Designing a minibinder for a CheW-like domain

A site built from helices, strands and loops, with oily side chains beside charged ones, poses a chemical problem: a binder must cover nonpolar surface without crowding it or stranding polar groups away from water. Here the site belongs to a CheW-like domain-containing protein from Eubacteriales, and the binder is a helical protein of 83 residues. All structures and outcomes are computed predictions, untested by experiment.

Target sequence: MELENITELLCIRGRNRNYAFEFSNIIEICPEMKISRIPCLPKYFTGVCNYKGMIVPVIHTGDMAEQSSDRNVIIICQYRNYQLGIEHWGAPYILSAEDSREIQRPENEPSVEIWTEKTILQAGDELYTVIDLEKTIRNLARYFQTEYLLLKN

Starting binder: LKKLFRVFESASEDEKKEITSLLAKAQNEGSPNLTREAISYVTKVLKKVDPTITQAEILAFYVLMYFADVLDNEKKEKKKLLN

Predicted structure:
């Protein structure tokens, strides 16, 4: 199905790369939301937050720019009934797809393992890894299924 | 998390089914009230078996079951399409 055109993206700047999320998947950007931190969760997971009474898992890119702000935001994303919070230290911003062009991932840029890449966009001198939220949620679920099976032993 | 799964497996079959059912329903409906009920019930059952279980451990268990529900719903959707 070739019908979905990416028109606007919500971007966050990491230490090593920029990440972009299709704006259609963004529910809300929540400043100063409390995260219940859970240190025993797997890599990339910070914990959970209470978003309007729902307990939403919170993850980070693993590439956070620690110098951007004293305050974090949580970007609440949703695909179908699956909500995910993205912790970011800094100010997210909008990128119009009209100001960018799709490129092939540079060979010397490693893929993001747990964050499923949909495509790479170039806007000016910056590259953006566009995240496939549906596949990312599914890959996270498969990862937890594997962890669950290991824990039963 | 290993402690949590041992404690969960020690609960009765009725308690395990209720935990799974409440978590799945809360997620599918997106209901804050059902989410609170599910967390409260999970806390009650697990702490009855092992009172040392922390709130962080309860939330970790919730996250695991949250993602398990993603896969269960995916299977149900594929089954409907095949039938």

Each round compares a variant with the current lead, initially the starting binder. Replacements are always in the binder.

Problem 1. Could p.Ala60Gly + p.Leu71Val boost predicted binding?

Solution. No, binding likely stays level, and neither replacement is kept. Both sit in helix 4. Position 60 only grazes the target before and after, while the shorter Val71 retains target Ala141 and Gln145 but loses Arg142, a contact that appears dispensable.

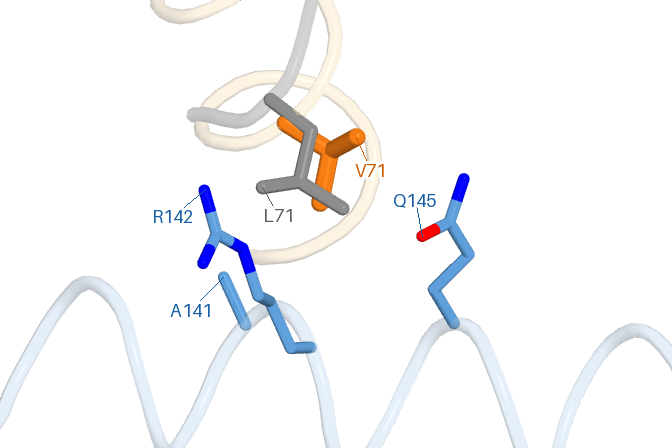
The p.Leu71Val site, with the old side chain gray, the new one orange, and target Ala141, Arg142 and Gln145 blue. Here and below, any dashes link polar atoms that lie close in one sampled model; the discussion ignores those that don't recur across predictions.

Problem 2. Does p.Leu71Ile give better predicted affinity than the current lead has?

Solution. No, modelled affinity is about equal, so Leu71 stays. Isoleucine, similarly sized and equally nonpolar, rests against the same target residues: Ala141, Arg142 and Gln145.

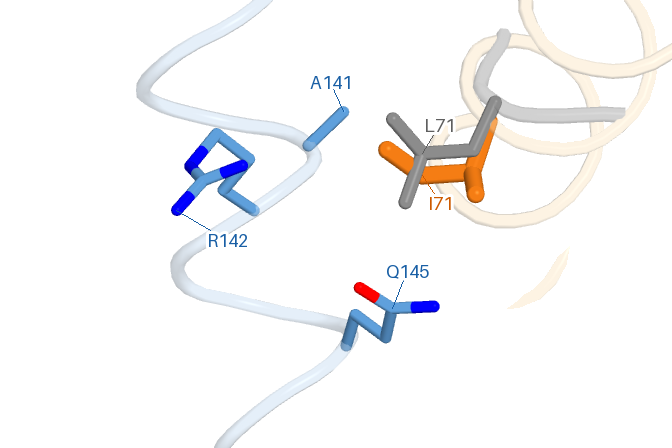
The p.Leu71Ile site with target Ala141, Arg142 and Gln145.

Problem 3. Does the p.Lys2Trp variant enhance modelled binding?

Solution. No, predicted binding is essentially unaltered, and Lys2 remains. Either side chain leans from helix 1 onto target Leu151, and the large ring finds no additional partner.

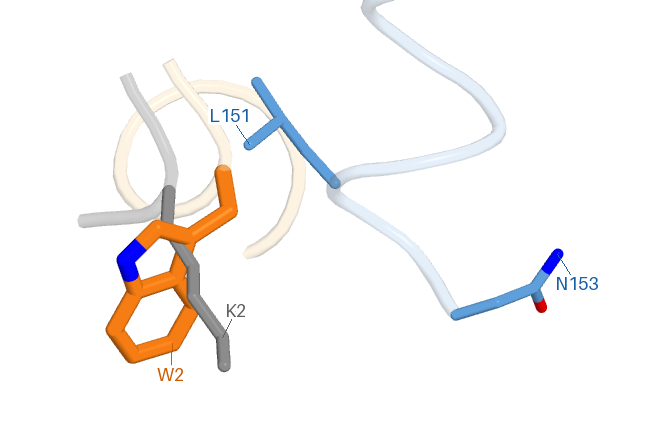
The p.Lys2Trp site with target Leu151 and Asn153.

Problem 4. Would p.Tyr66Lys be a gain or a loss for predicted binding?

Solution. A predicted loss, so Tyr66 stays. This helix 4 tyrosine covers target Pro57 and hydrogen-bonds to the backbone of target Gln83. Lysine gives up both, bonding instead to the backbone of target Ile55, while other contacts shift. A flexible, charged chain probably substitutes poorly for a ring lying against proline.

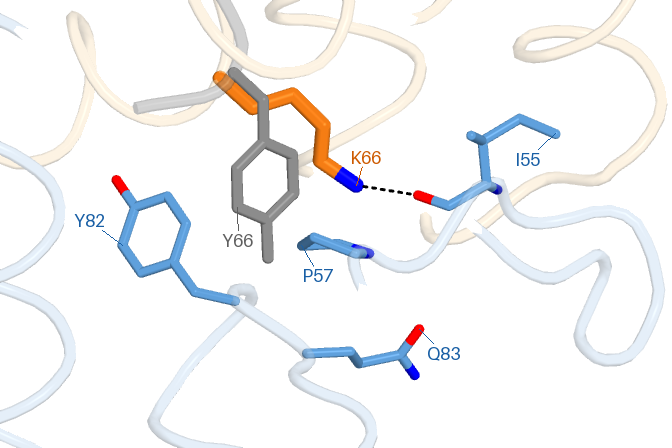
The p.Tyr66Lys site with target Ile55, Pro57, Tyr82 and Gln83.

Problem 5. Is modelled binding lost, preserved or gained with p.Val63Phe?

Solution. Predicted binding declines sharply, and Val63 remains. From helix 4, valine fits against target Leu41 and Phe144. Phenylalanine also reaches target Phe45 and Pro57, but binder Phe67 loses target Phe144, and binder Gln27 and Leu71 shed contacts too. The extra bulk seems to crowd an already filled space.

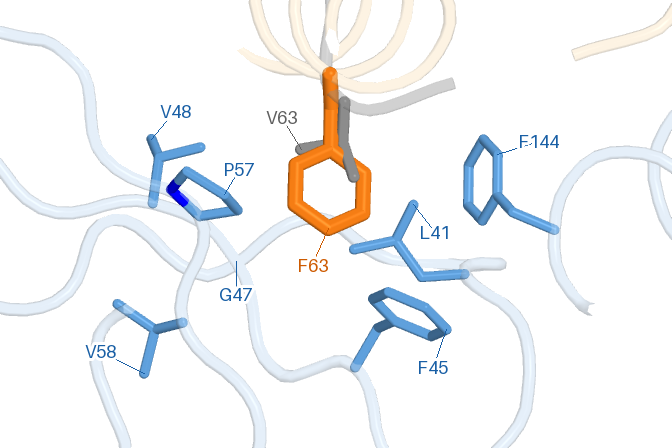
The p.Val63Phe site with target Leu41, Phe45, Pro57 and Phe144.

Problem 6. What does p.Glu77Tyr do to computed affinity?

Solution. It leaves predicted affinity about the same and is not kept. A salt bridge from helix 4 to target Arg80 gives way to tyrosine packing against that arginine, perhaps an even trade.

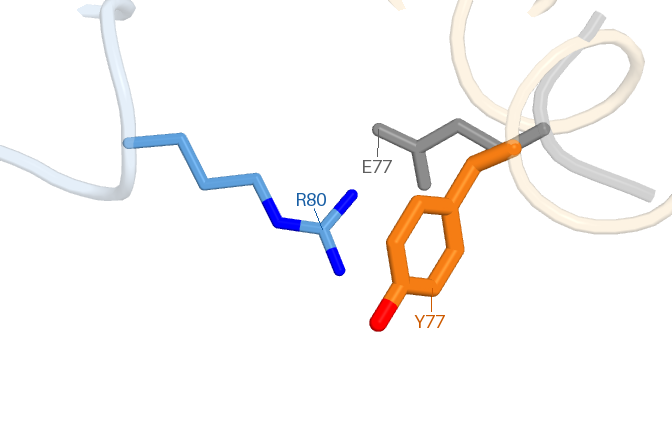
The p.Glu77Tyr site with target Arg80.

Problem 7. Could p.Gln27Lys boost predicted binding?

Solution. No, binding is expected to stay level, so Gln27 remains in helix 2. Lysine drops the hydrogen bonds with target Asn81 and lies against target Tyr82. New hydrogen bonds, from binder Glu9 to target Tyr148 and binder Tyr62 to the backbone of target Ile55, may compensate.

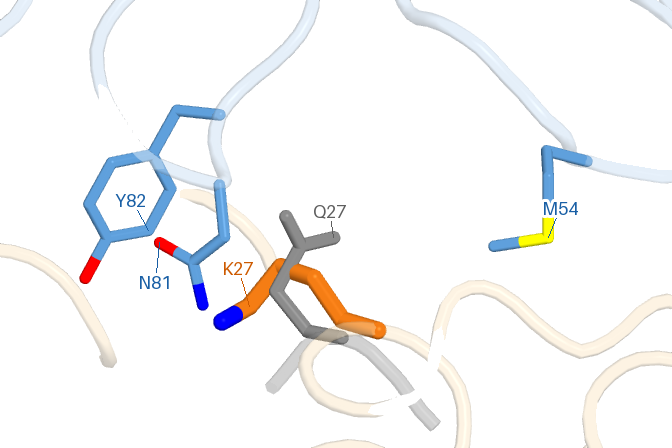
The p.Gln27Lys site with target Met54, Asn81 and Tyr82.

Problem 8. Does p.Glu74Ile give better modelled affinity than the current lead has?

Solution. No, computed affinity is about equal, and Glu74 stays. Isoleucine on helix 4 still touches target Arg138 but cannot form the salt bridge. That charge pair seems to add little, as is common when water competes for the charges.

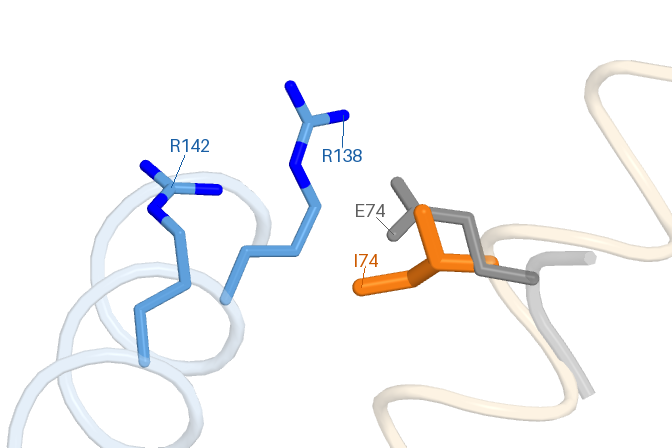
The p.Glu74Ile site with target Arg138 and Arg142.

Problem 9. Does the p.Phe5Val variant enhance predicted binding?

Solution. Yes, it enhances modelled binding and becomes the current lead. Valine in helix 1 keeps target Tyr148 and Leu151 and adds Lys152. Binder Phe8 and Glu9 now meet target Tyr148, Glu9 with a hydrogen bond. The smaller side chain may let the helix settle closer.

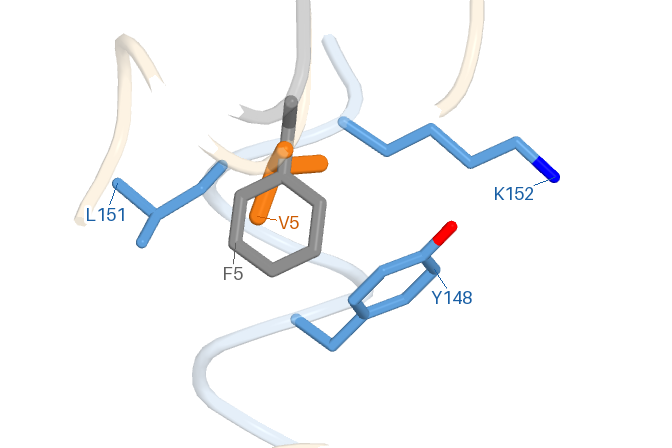
The p.Phe5Val site with target Tyr148, Leu151 and Lys152.

Problem 10. Would p.Pro32Asp + p.Glu77Ala be a gain or a loss for computed binding?

Solution. A predicted loss, so both are discarded. Asp32 in helix 3 touches target Gly53 as proline does, while Ala77 gives up what is now only a faint contact with target Arg80. Binder Gln27 also loses a hydrogen bond to target Asn81. Exchanging rigid proline for a charge may be costly, but this round cannot separate the replacements.

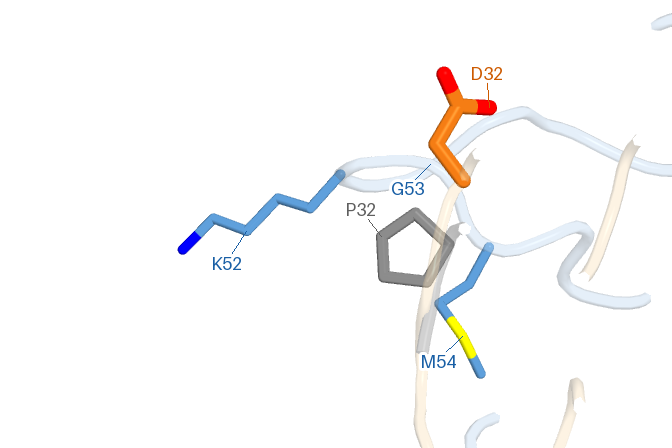
The p.Pro32Asp site with target Lys52, Gly53 and Met54.

Problem 11. Is predicted binding gained, preserved or lost with p.Phe67Asp + p.Leu71Gln?

Solution. Modelled binding declines steeply, and the current lead stands. Phe67 on helix 4 nestles among target Phe45, Pro57, Leu140, Ala141 and Phe144, with binder Leu71 a turn away. The variant cannot be placed reliably on the target. Polar groups probably suit this oily patch badly, though the pair does not reveal each one's share.

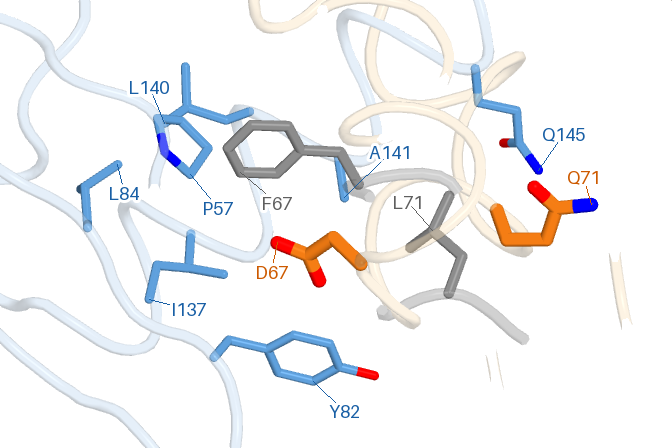
The p.Phe67Asp + p.Leu71Gln variant laid onto the earlier design's pose, with target Pro57, Leu140, Ala141 and Gln145.

Problem 12. What does p.Gly30Met do to modelled affinity?

Solution. It raises predicted affinity and joins Val5 in the current lead. The loop glycine merely brushes target Met54, whereas methionine stretches across target Gln78, Asn81 and Gln83. The newly covered surface apparently outweighs packing lost elsewhere against target Ile55 and Tyr148.

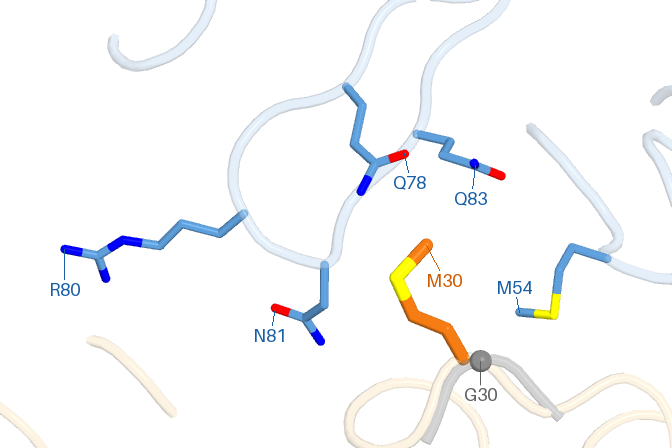
The p.Gly30Met site with target Met54, Gln78, Asn81 and Gln83.

Problem 13. Could p.Phe67Asp alone boost predicted binding?

Solution. No, it is expected to reduce binding greatly, so Phe67 stays. Again no trustworthy bound arrangement emerges, even with binder Leu71 intact. This replacement alone suffices for the collapse, presumably because it removes a buried ring and puts a charge in a nonpolar pocket.

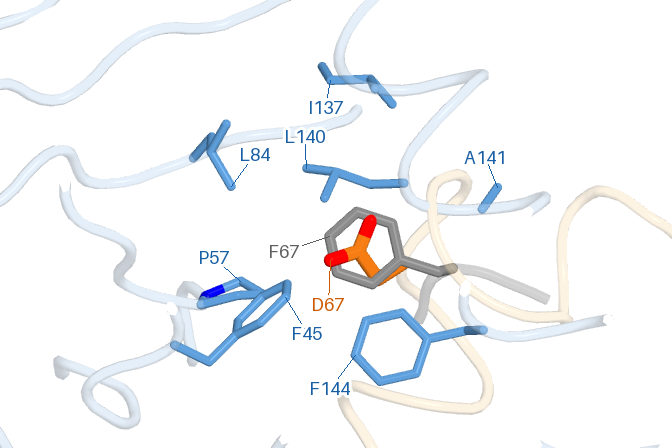
The p.Phe67Asp variant laid onto the earlier design's pose, with target Phe45, Pro57, Leu140 and Phe144.

Problem 14. Does p.Gln27Ser + p.Asn73Gly give better computed affinity than the current lead has?

Solution. No, predicted affinity is about equal, and neither is kept. Ser27 still hydrogen-bonds with target Asn81 but no longer rests on Tyr82, and Gly73 in helix 4 forfeits a hydrogen bond to that same tyrosine. Packing regained against target Ile55 and Tyr148 may offset this.

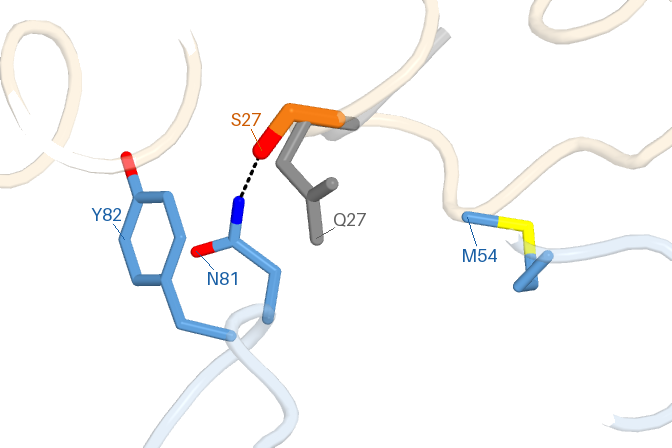
The p.Gln27Ser site with target Met54, Asn81 and Tyr82.

Problem 15. Does the p.Tyr66Ser variant enhance modelled binding?

Solution. No, it reduces predicted binding, and Tyr66 remains. Serine scarcely reaches target Tyr82 and loses both target Pro57 and the bond to the Gln83 backbone. Together with round 4, this suggests that the position needs tyrosine's combination of ring and reach.

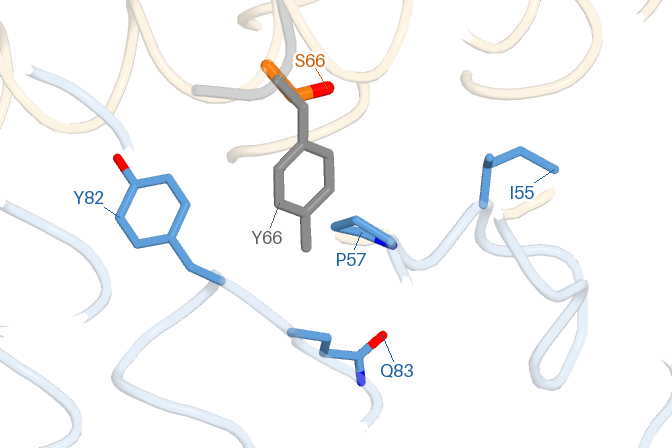
The p.Tyr66Ser site with target Ile55, Pro57, Tyr82 and Gln83.

Problem 16. Would p.Ile39Met + p.Ala68Leu be a gain or a loss for predicted binding?

Solution. A predicted gain, and both are kept. Neither old residue touches the target consistently. Now Met39 in helix 3 reaches target Ile55, and Leu68 in helix 4 meets target Gln145 and Tyr148. Longer nonpolar side chains plausibly fill gaps, although neither can be credited alone.

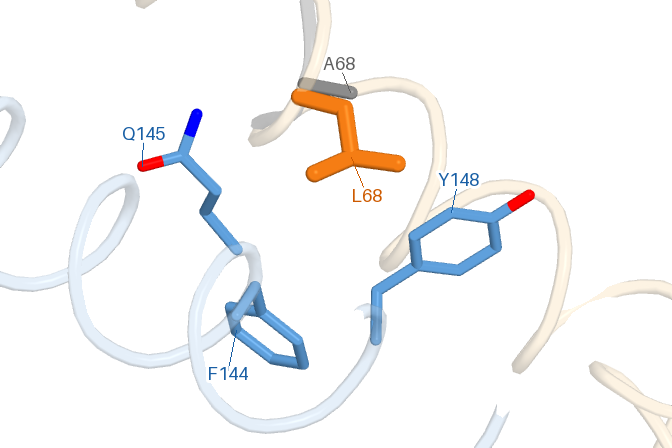
The p.Ala68Leu site with target Phe144, Gln145 and Tyr148.

The best design overall carries p.Phe5Val + p.Gly30Met + p.Ile39Met + p.Ala68Leu. It ranks far above the start in predicted binding, with a confidently modelled interface.

Final binder: LKKLVRVFESASEDEKKEITSLLAKAQNEMSPNLTREAMSYVTKVLKKVDPTITQAEILAFYVLMYFLDVLDNEKKEKKKLLN

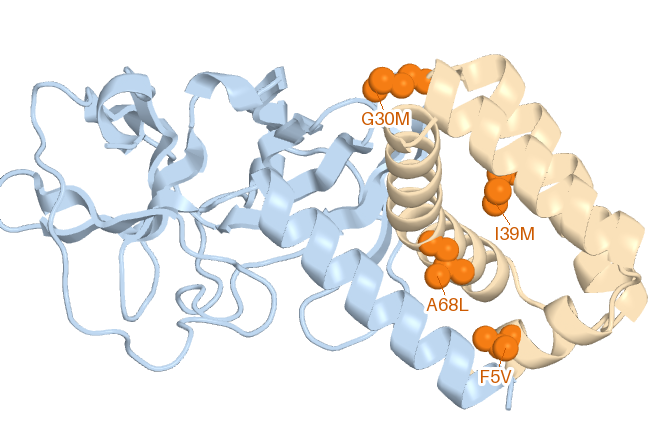
The whole final complex, with the target pale blue, the binder pale orange and side chains that differ from the start as orange spheres.

The predictions favor an interface carried by binder helix 4: a large nonpolar ring at 67, a compact side chain such as valine at 63, and tyrosine at 66 to cover target Pro57 and bond to the target backbone. Around this core they favor valine over phenylalanine at 5, methionine at 30, and Met39 together with Leu68.

Binder positions 2, 27, 74 and 77 each tolerate quite different chemistry, and 71 accepts other branched nonpolar residues. The changes to avoid are a charge at 67, aromatic bulk at 63, loss of the tyrosine at 66, and Asp32 combined with Ala77.